Minibinder design against a TGS domain-containing protein

The target is a TGS domain-containing protein from unclassified candidate division Zixibacteria.

Target sequence: MVKNIIDARNFETPQWGVIKLKWVDTNGMSEQDLEKAAHHLGELVYRETVTIEIDGRELKPGCEAEVTLGKVNINDEMRKFIRGLR

Starting binder: SRLAREFLAFMAPRLAAQRPVDREETAREIRRMLGLPEGTPPQEAIFAMAERFGVEVPEELRDPERFLGFLNPFLRRIVRAARERVEREEQ

The predicted pose of the binder on its target:
Amino acid sequence: MVKNIIDARNFETPQWGVIKLKWVDTNGMSEQDLEKAAHHLGELVYRETVTIEIDGRELKPGCEAEVTLGKVNINDEMRKFIRGLR
Amino acid sequence: SRLAREFLAFMAPRLAAQRPVDREETAREIRRMLGLPEGTPPQEAIFAMAERFGVEVPEELRDPERFLGFLNPFLRRIVRAARERVEREEQ
């Protein structure tokens, strides 16, 4: 279950610590757009139980990951949302 | 203002770390900066700082659970307001 929203790319889980979304680029975004993106991430995953996939054999804090909620790919949704801000 | 600079010096590095902010540490420093009573609840202290910089508290964050879950983004909003105030003073 997602415990905390950290920013537009990062959220905290009790089980795996801070998870960073793979393939979500926030470089060059204004502070206002970063706030909108963080809120959107929260609307998608806050208090949800997500599926986390990483390249490698051990999930650790700060790892970049692919994140899915049911049939929805959260990485894709965030990329789409951020593109729409531009 | 002196308050904006002091808050930025404390809060900006902690937000840059991309980790959950320590609510109790943050509340303690805010109480000190604003001269609030030691017994002031952490949520109340943080909302007082938001008010000081003209940041409106979203109604949904008055729920303690949502407050905790979105603390980092909310503090970043306050930091932005403080930074804007400092930038105006330097121009």
């Amino acid at each position: 279950m997602v415990k905390n929203i950290i920013d537009a790319r990062n959220f905290e889980t009790p089980q795996w610590g801070v998870i960073k979304l793979k393939w979500v680029d926030t470089n060059g975004m204004s502070e206002q757009d970063l706030e909108k993106a963080a809120h959107h991430l929260g609307e998608l995953v806050y208090r949800e139980t997500v599926t986390i996939e990483i390249d490698g054999r051990e999930l650790k804090p700060g790892c970049e990951a692919e994140v899915t909620l049911g049939k929805v790919n959260i990485n894709d949704e965030m990329r789409k949302f951020i593109r729409g801000l531009r | 203002s002196r308050l904006a600079r002091e808050f930025l010096a404390f809060m900006a590095p902690r937000l840059a770390a991309q980790r959950p902010v320590d609510r109790e540490e943050t509340a303690r420093e805010i109480r000190r900066m604003l001269g609030l009573p030691e017994g002031t609840p952490p949520q109340e202290a943080i909302f007082a700082m938001a008010e000081r910089f003209g940041v409106e508290v979203p109604e949904e964050l008055r729920d303690p659970e949502r407050f905790l879950g979105f603390l980092n983004p909310f503090l970043r909003r306050i930091v932005r307001a403080a930074r804007e105030r400092v930038e105006r003073e330097e121009q």

Every structure and binding effect here is a computational prediction rather than a measurement.

1. R19Y/P20K/L68W/F70Y alters the starting binder, the first template. R19 and L68 graze target I6 and N4 respectively, P20 rests on target I6 and E12, and F70 lies against target I5, G42 and Y46. The mutant is predicted to bind far worse. Y19 spreads across the target, K20 pairs with target E12, and Y70 hydrogen-bonds to the target G42 backbone. However, R66 leaves target Y46 and P73 leaves target I5, so the bulkier side chains may unseat binder helix 4.

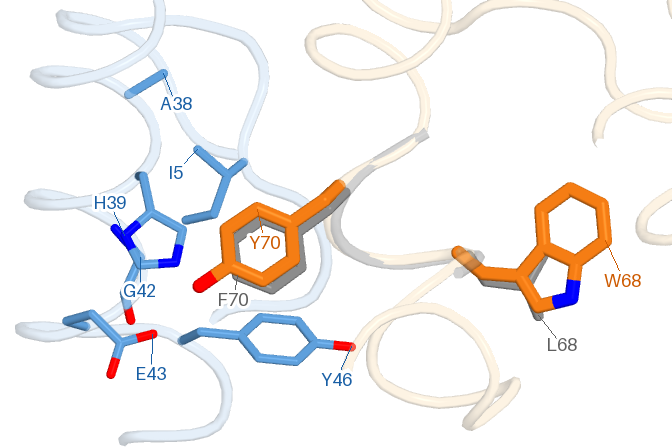
F70Y and L68W near target I5, H39, G42 and Y46, with old side chains gray, new ones orange and target residues blue. Each close-up shows one of several predicted models, with close polar atoms joined by dashes; some don't hold up in repeat predictions, and the text doesn't count them.

2. Q18E changes a loop residue that only brushes target I6, D7, N10, V18 and K20. Predicted binding is stronger, and this mutant becomes the template. E18 forms a salt bridge with target K20, which probably outweighs the nearby negative charge of target D7. Elsewhere, binder R83 gains a salt bridge with target E31.

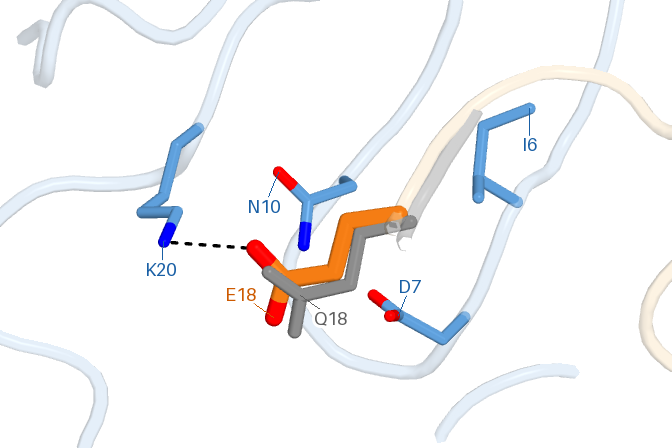
Q18E with target I6, D7, N10 and K20.

3. R19F/G69P/R77P/R83I replaces R19, which grazes target I6, and three helix 4 residues. G69 makes a backbone hydrogen bond with target I5, while R77 and R83 pair with target E35 and E31. The set is predicted to diminish binding sharply. No reliable complex emerges. Proline lacks a backbone NH and disrupts helices, making the two prolines plausible culprits, though neither is tested alone.

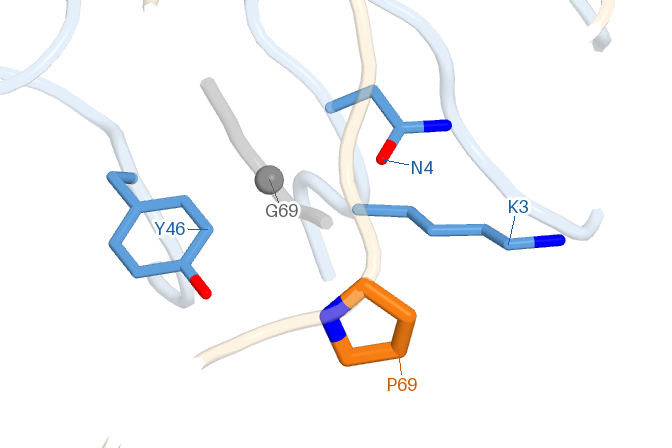
G69P laid onto the template's pose, beside target K3, N4 and Y46.

4. R19K/R66M/G69A/R83Y revisits R19, G69 and R83 and also changes R66, which leans on target Y46. By the score, the mutant is far inferior. A69 keeps the backbone bond and reaches target N4 and Y46, but M66 scarcely meets that tyrosine and Y83 has no steady partner. Weakened packing around target Y46 and the lost bridge to target E31 may both contribute.

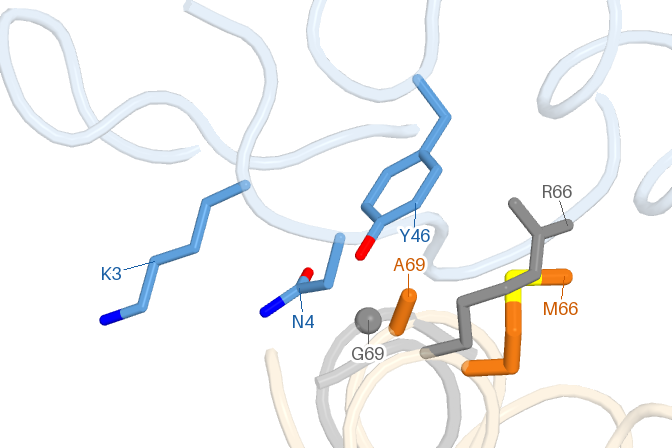
G69A and R66M with target K3, N4 and Y46.

5. G69L adds a side chain where the binder backbone bonds to target I5. Predicted binding is essentially unchanged, so the template stays. L69 retains the bond and nestles against target N4, I5 and Y46, while binder E60 reaches target H39. Binder E65 and F70 lose interactions with target Y46, suggesting that gains and losses cancel.

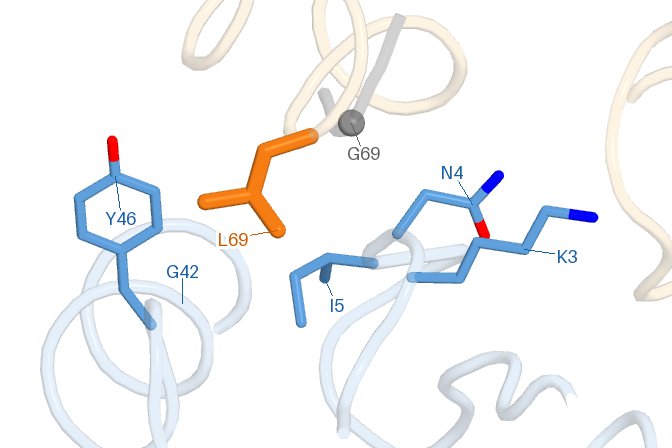
G69L among target N4, I5, G42 and Y46.

6. R66W swaps the helix 4 arginine resting on target Y46 for a large aromatic residue. The mutant is predicted to bind worse. W66 still lies against that tyrosine, so the contacts do not explain the drop. Losing a positive charge near target E43 is one possibility.

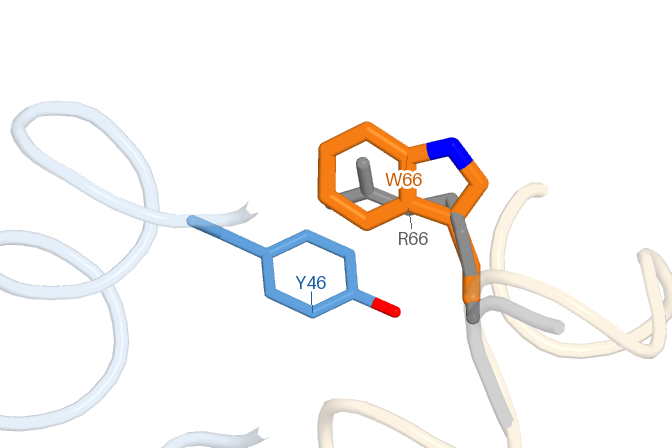
R66W beside target Y46.

7. R80D reverses the charge of a helix 4 residue that touches target E31 and forms a salt bridge with target E35. Predicted binding is weaker. The bridge is gone and D80 sits close to target E31, where like charges probably repel.

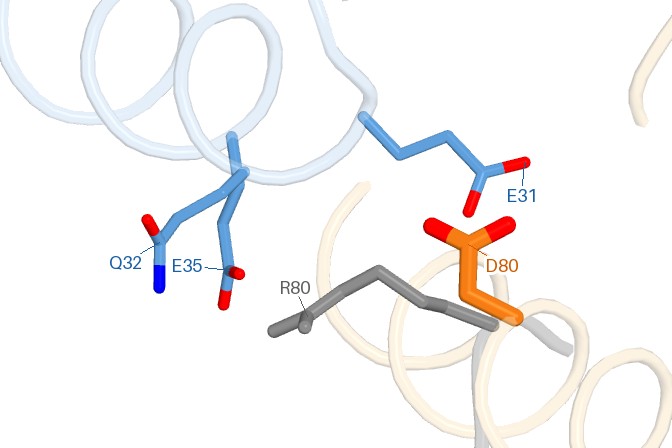
R80D with target E31, Q32 and E35.

8. A12L/G69L/P73I/V79A combines two positions without steady target contacts, A12 and V79, with G69 at target I5 and P73, which rests on target I5, I6 and A38. The combination is predicted to boost binding and becomes the template. L69 fits among target N4, I5, G42 and Y46, I73 covers target I5, E35 and A38, and binder E60 hydrogen-bonds to target H39. L12 and A79 stay off the interface. Since G69L alone was neutral, the gain seems to need at least one other mutation. Replacing a helical proline is an appealing but untested explanation.

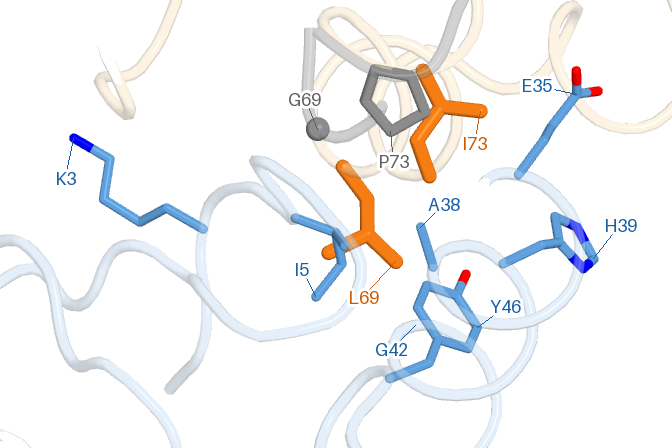
G69L and P73I with target I5, E35, A38, G42 and Y46.

9. E18K flips the loop charge that pairs with target K20 and sits near target D7. The mutant is predicted to bind about as well, and E18 is retained. K18 forms a salt bridge with target D7 instead. This patch offers both charges, which may be why either sign works.

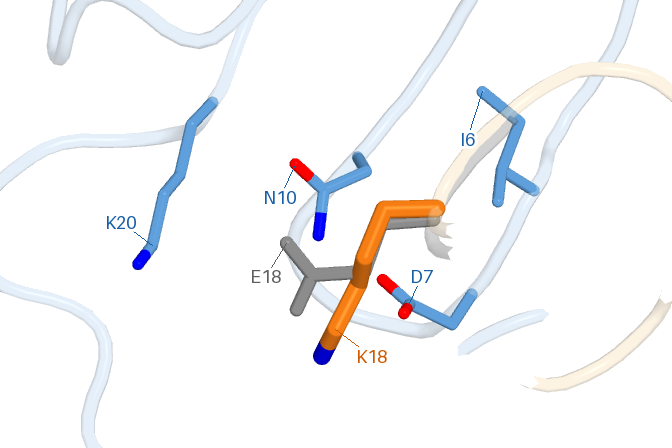
E18K with target D7, N10 and K20.

10. R77A shortens a helix 4 side chain that makes a salt bridge with target E35. The mutation is predicted to diminish binding. A77 hardly reaches the glutamate, and the missing charge pair is the likely cause.

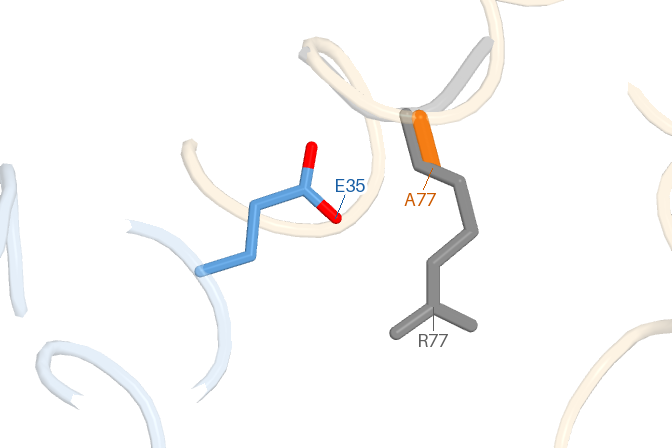
R77A opposite target E35.

11. L69E puts an acid in place of the leucine lodged among target N4, I5, G42 and Y46. Predicted binding is far weaker. The model finds no dependable binding arrangement, probably because burying a carboxylate in this largely nonpolar site is costly.

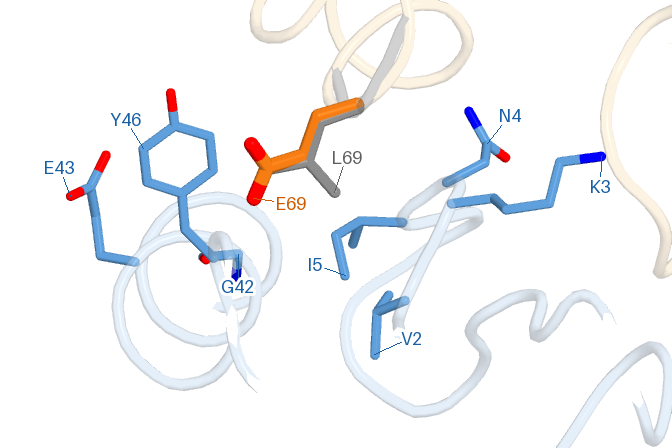
L69E laid onto the template's pose, among target N4, I5, G42 and Y46.

12. E60D/L71M/R76Y/R83F changes E60, hydrogen-bonded to target H39; L71, which skims target N4; R76, bonded to the target I6 backbone; and R83, paired with target E31. The mutant is far inferior by the score. The shorter D60 loses target H39 but remains near the like-charged target E43. M71 changes little, Y76 turns to target E31, and F83 finds no lasting contact. Several polar anchors disappear together, so the blame cannot be divided.

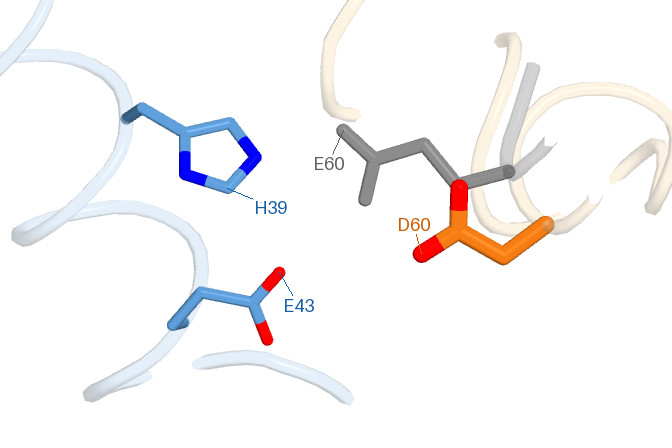
E60D with target H39 and E43.

13. F70M replaces the helix 4 ring lying against target H39 and G42 with a flexible chain. This is predicted to diminish binding greatly. M70 touches the same residues, yet binder E60, L68 and I73 lose interactions with target H39, N4 and E35 respectively. A flat, rigid ring may fit the surface at glycine better and hold its neighbors in place.

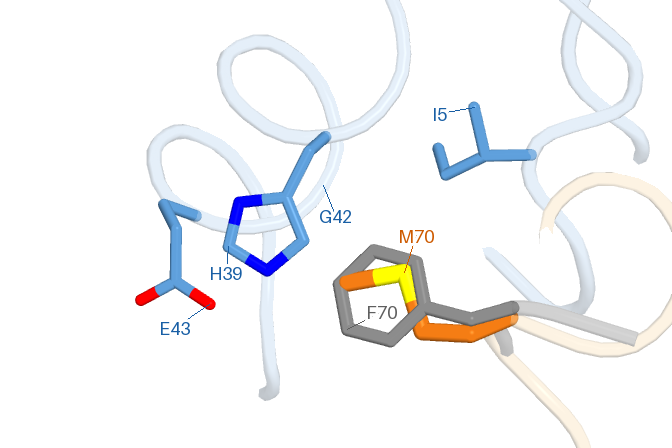
F70M with target I5, H39, G42 and E43.

14. N72Y enlarges a helix 4 residue that rests on target I6. The mutant is predicted to bind worse. Y72 adds contact with target N4, but binder P20 slips off target I6 and binder E65 off target Y46. The ring may crowd the target strand and shift the binder.

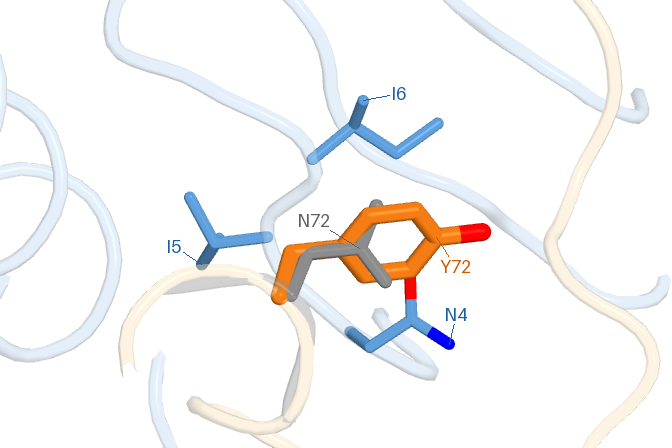
N72Y with target N4, I5 and I6.

15. L69A trims the leucine that contacts target N4, I5, G42 and Y46. Predicted binding is weaker. A69 preserves the backbone bond to target I5 but packs only against target Y46, and binder E60 loses target H39. Although leucine was no better than glycine earlier, this template appears to depend on it to fill the site.

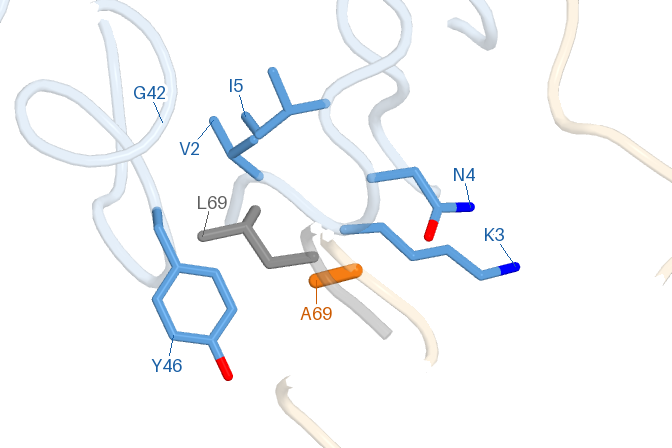
L69A among target N4, I5, G42 and Y46.

16. P20N/E60V/D63N/L69Y alters the same leucine and three loop residues: P20 on target I6 and E12, E60 bonded to target H39, and D63 bonded to target Y46. The mutant is predicted to bind much worse. N20 hydrogen-bonds to target N4 and E12, and Y69 extends to target V2 and K3 while bonding to the backbone of target G42 and Y46. V60 and N63 lose their partners. Those losses, or crowding by the tyrosine, may outweigh the additions.

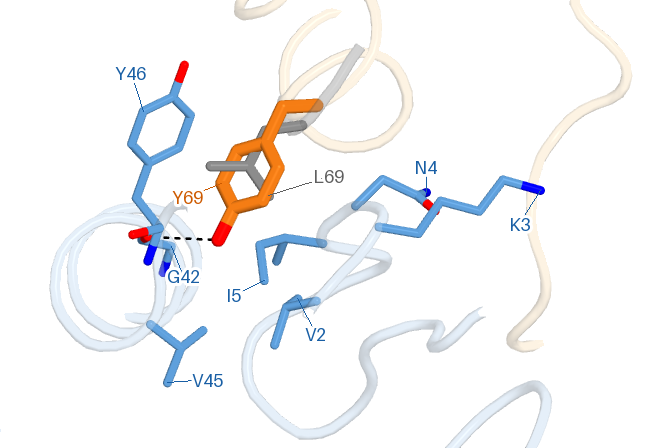
L69Y with target V2, K3, N4, I5, G42 and Y46.

17. E60R/D63M/L69P/F70H replaces the loop acids bonded to target H39 and Y46, together with the two hydrophobic residues that meet at target G42. Predicted binding is far weaker. No credible complex is obtained. Proline may break the backbone bond to target I5 and histidine makes the core contact more polar, but their effects cannot be separated from the loop changes.

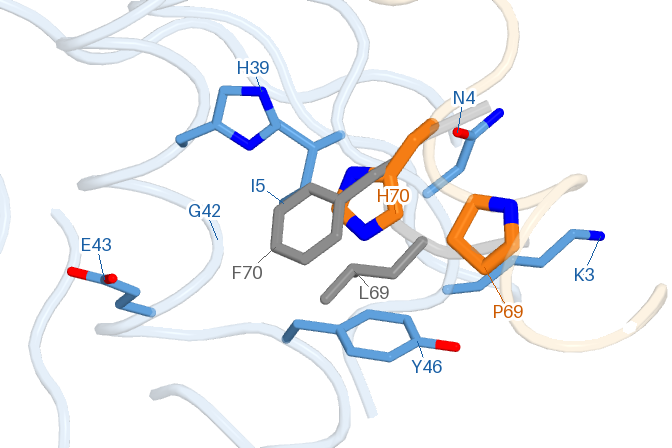
L69P and F70H laid onto the template's pose, near target I5, H39, G42 and Y46.

The best design is mutant 8, which carries A12L/Q18E/G69L/P73I/V79A relative to the start. It is predicted to bind far better than the starting binder, and its interface is modelled with confidence.

Final binder: SRLAREFLAFMLPRLAAERPVDREETAREIRRMLGLPEGTPPQEAIFAMAERFGVEVPEELRDPERFLLFLNIFLRRIARAARERVEREEQ

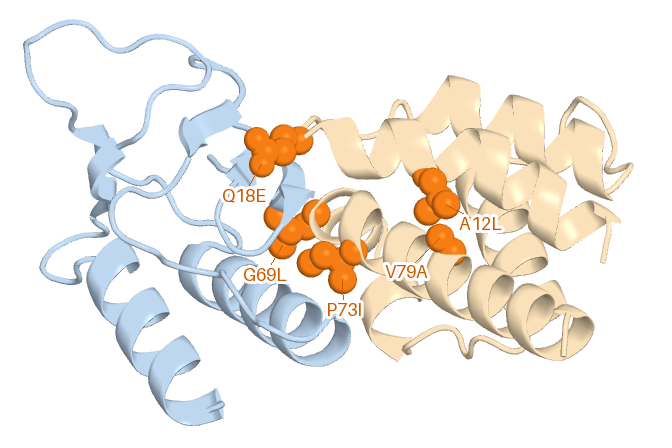
The final complex, with the target pale blue, the binder pale orange and side chains that differ from the start as orange spheres.

The predictions favor a binder whose helix 4 lies between the target strand at N4 to I6 and the target helix at E35 to G42. Its core is hydrophobic: leucine at binder position 69 with its backbone bonded to target I5, phenylalanine at 70 against target H39 and G42, and isoleucine at 73 over target I5 and A38, though the last was never tested alone.

Around that core, the models prefer positive charge facing the target's acids. Binder R77 and R80 pair with target E35, and R66 pairs with target E43 while resting on Y46; replacing any one of them weakens predicted binding. Binder R83 at target E31, R76 at the target I6 backbone, and E60 and D63 at target H39 and Y46 look worth keeping, although they were changed only in groups. Binder position 18 accepts either charge.

The predictions argue against an acid at binder position 69 or 80, alanine at 69, methionine at 70, large aromatics at 66 or 72, and probably new prolines in helix 4. Added contacts offer little predicted benefit when they displace existing ones.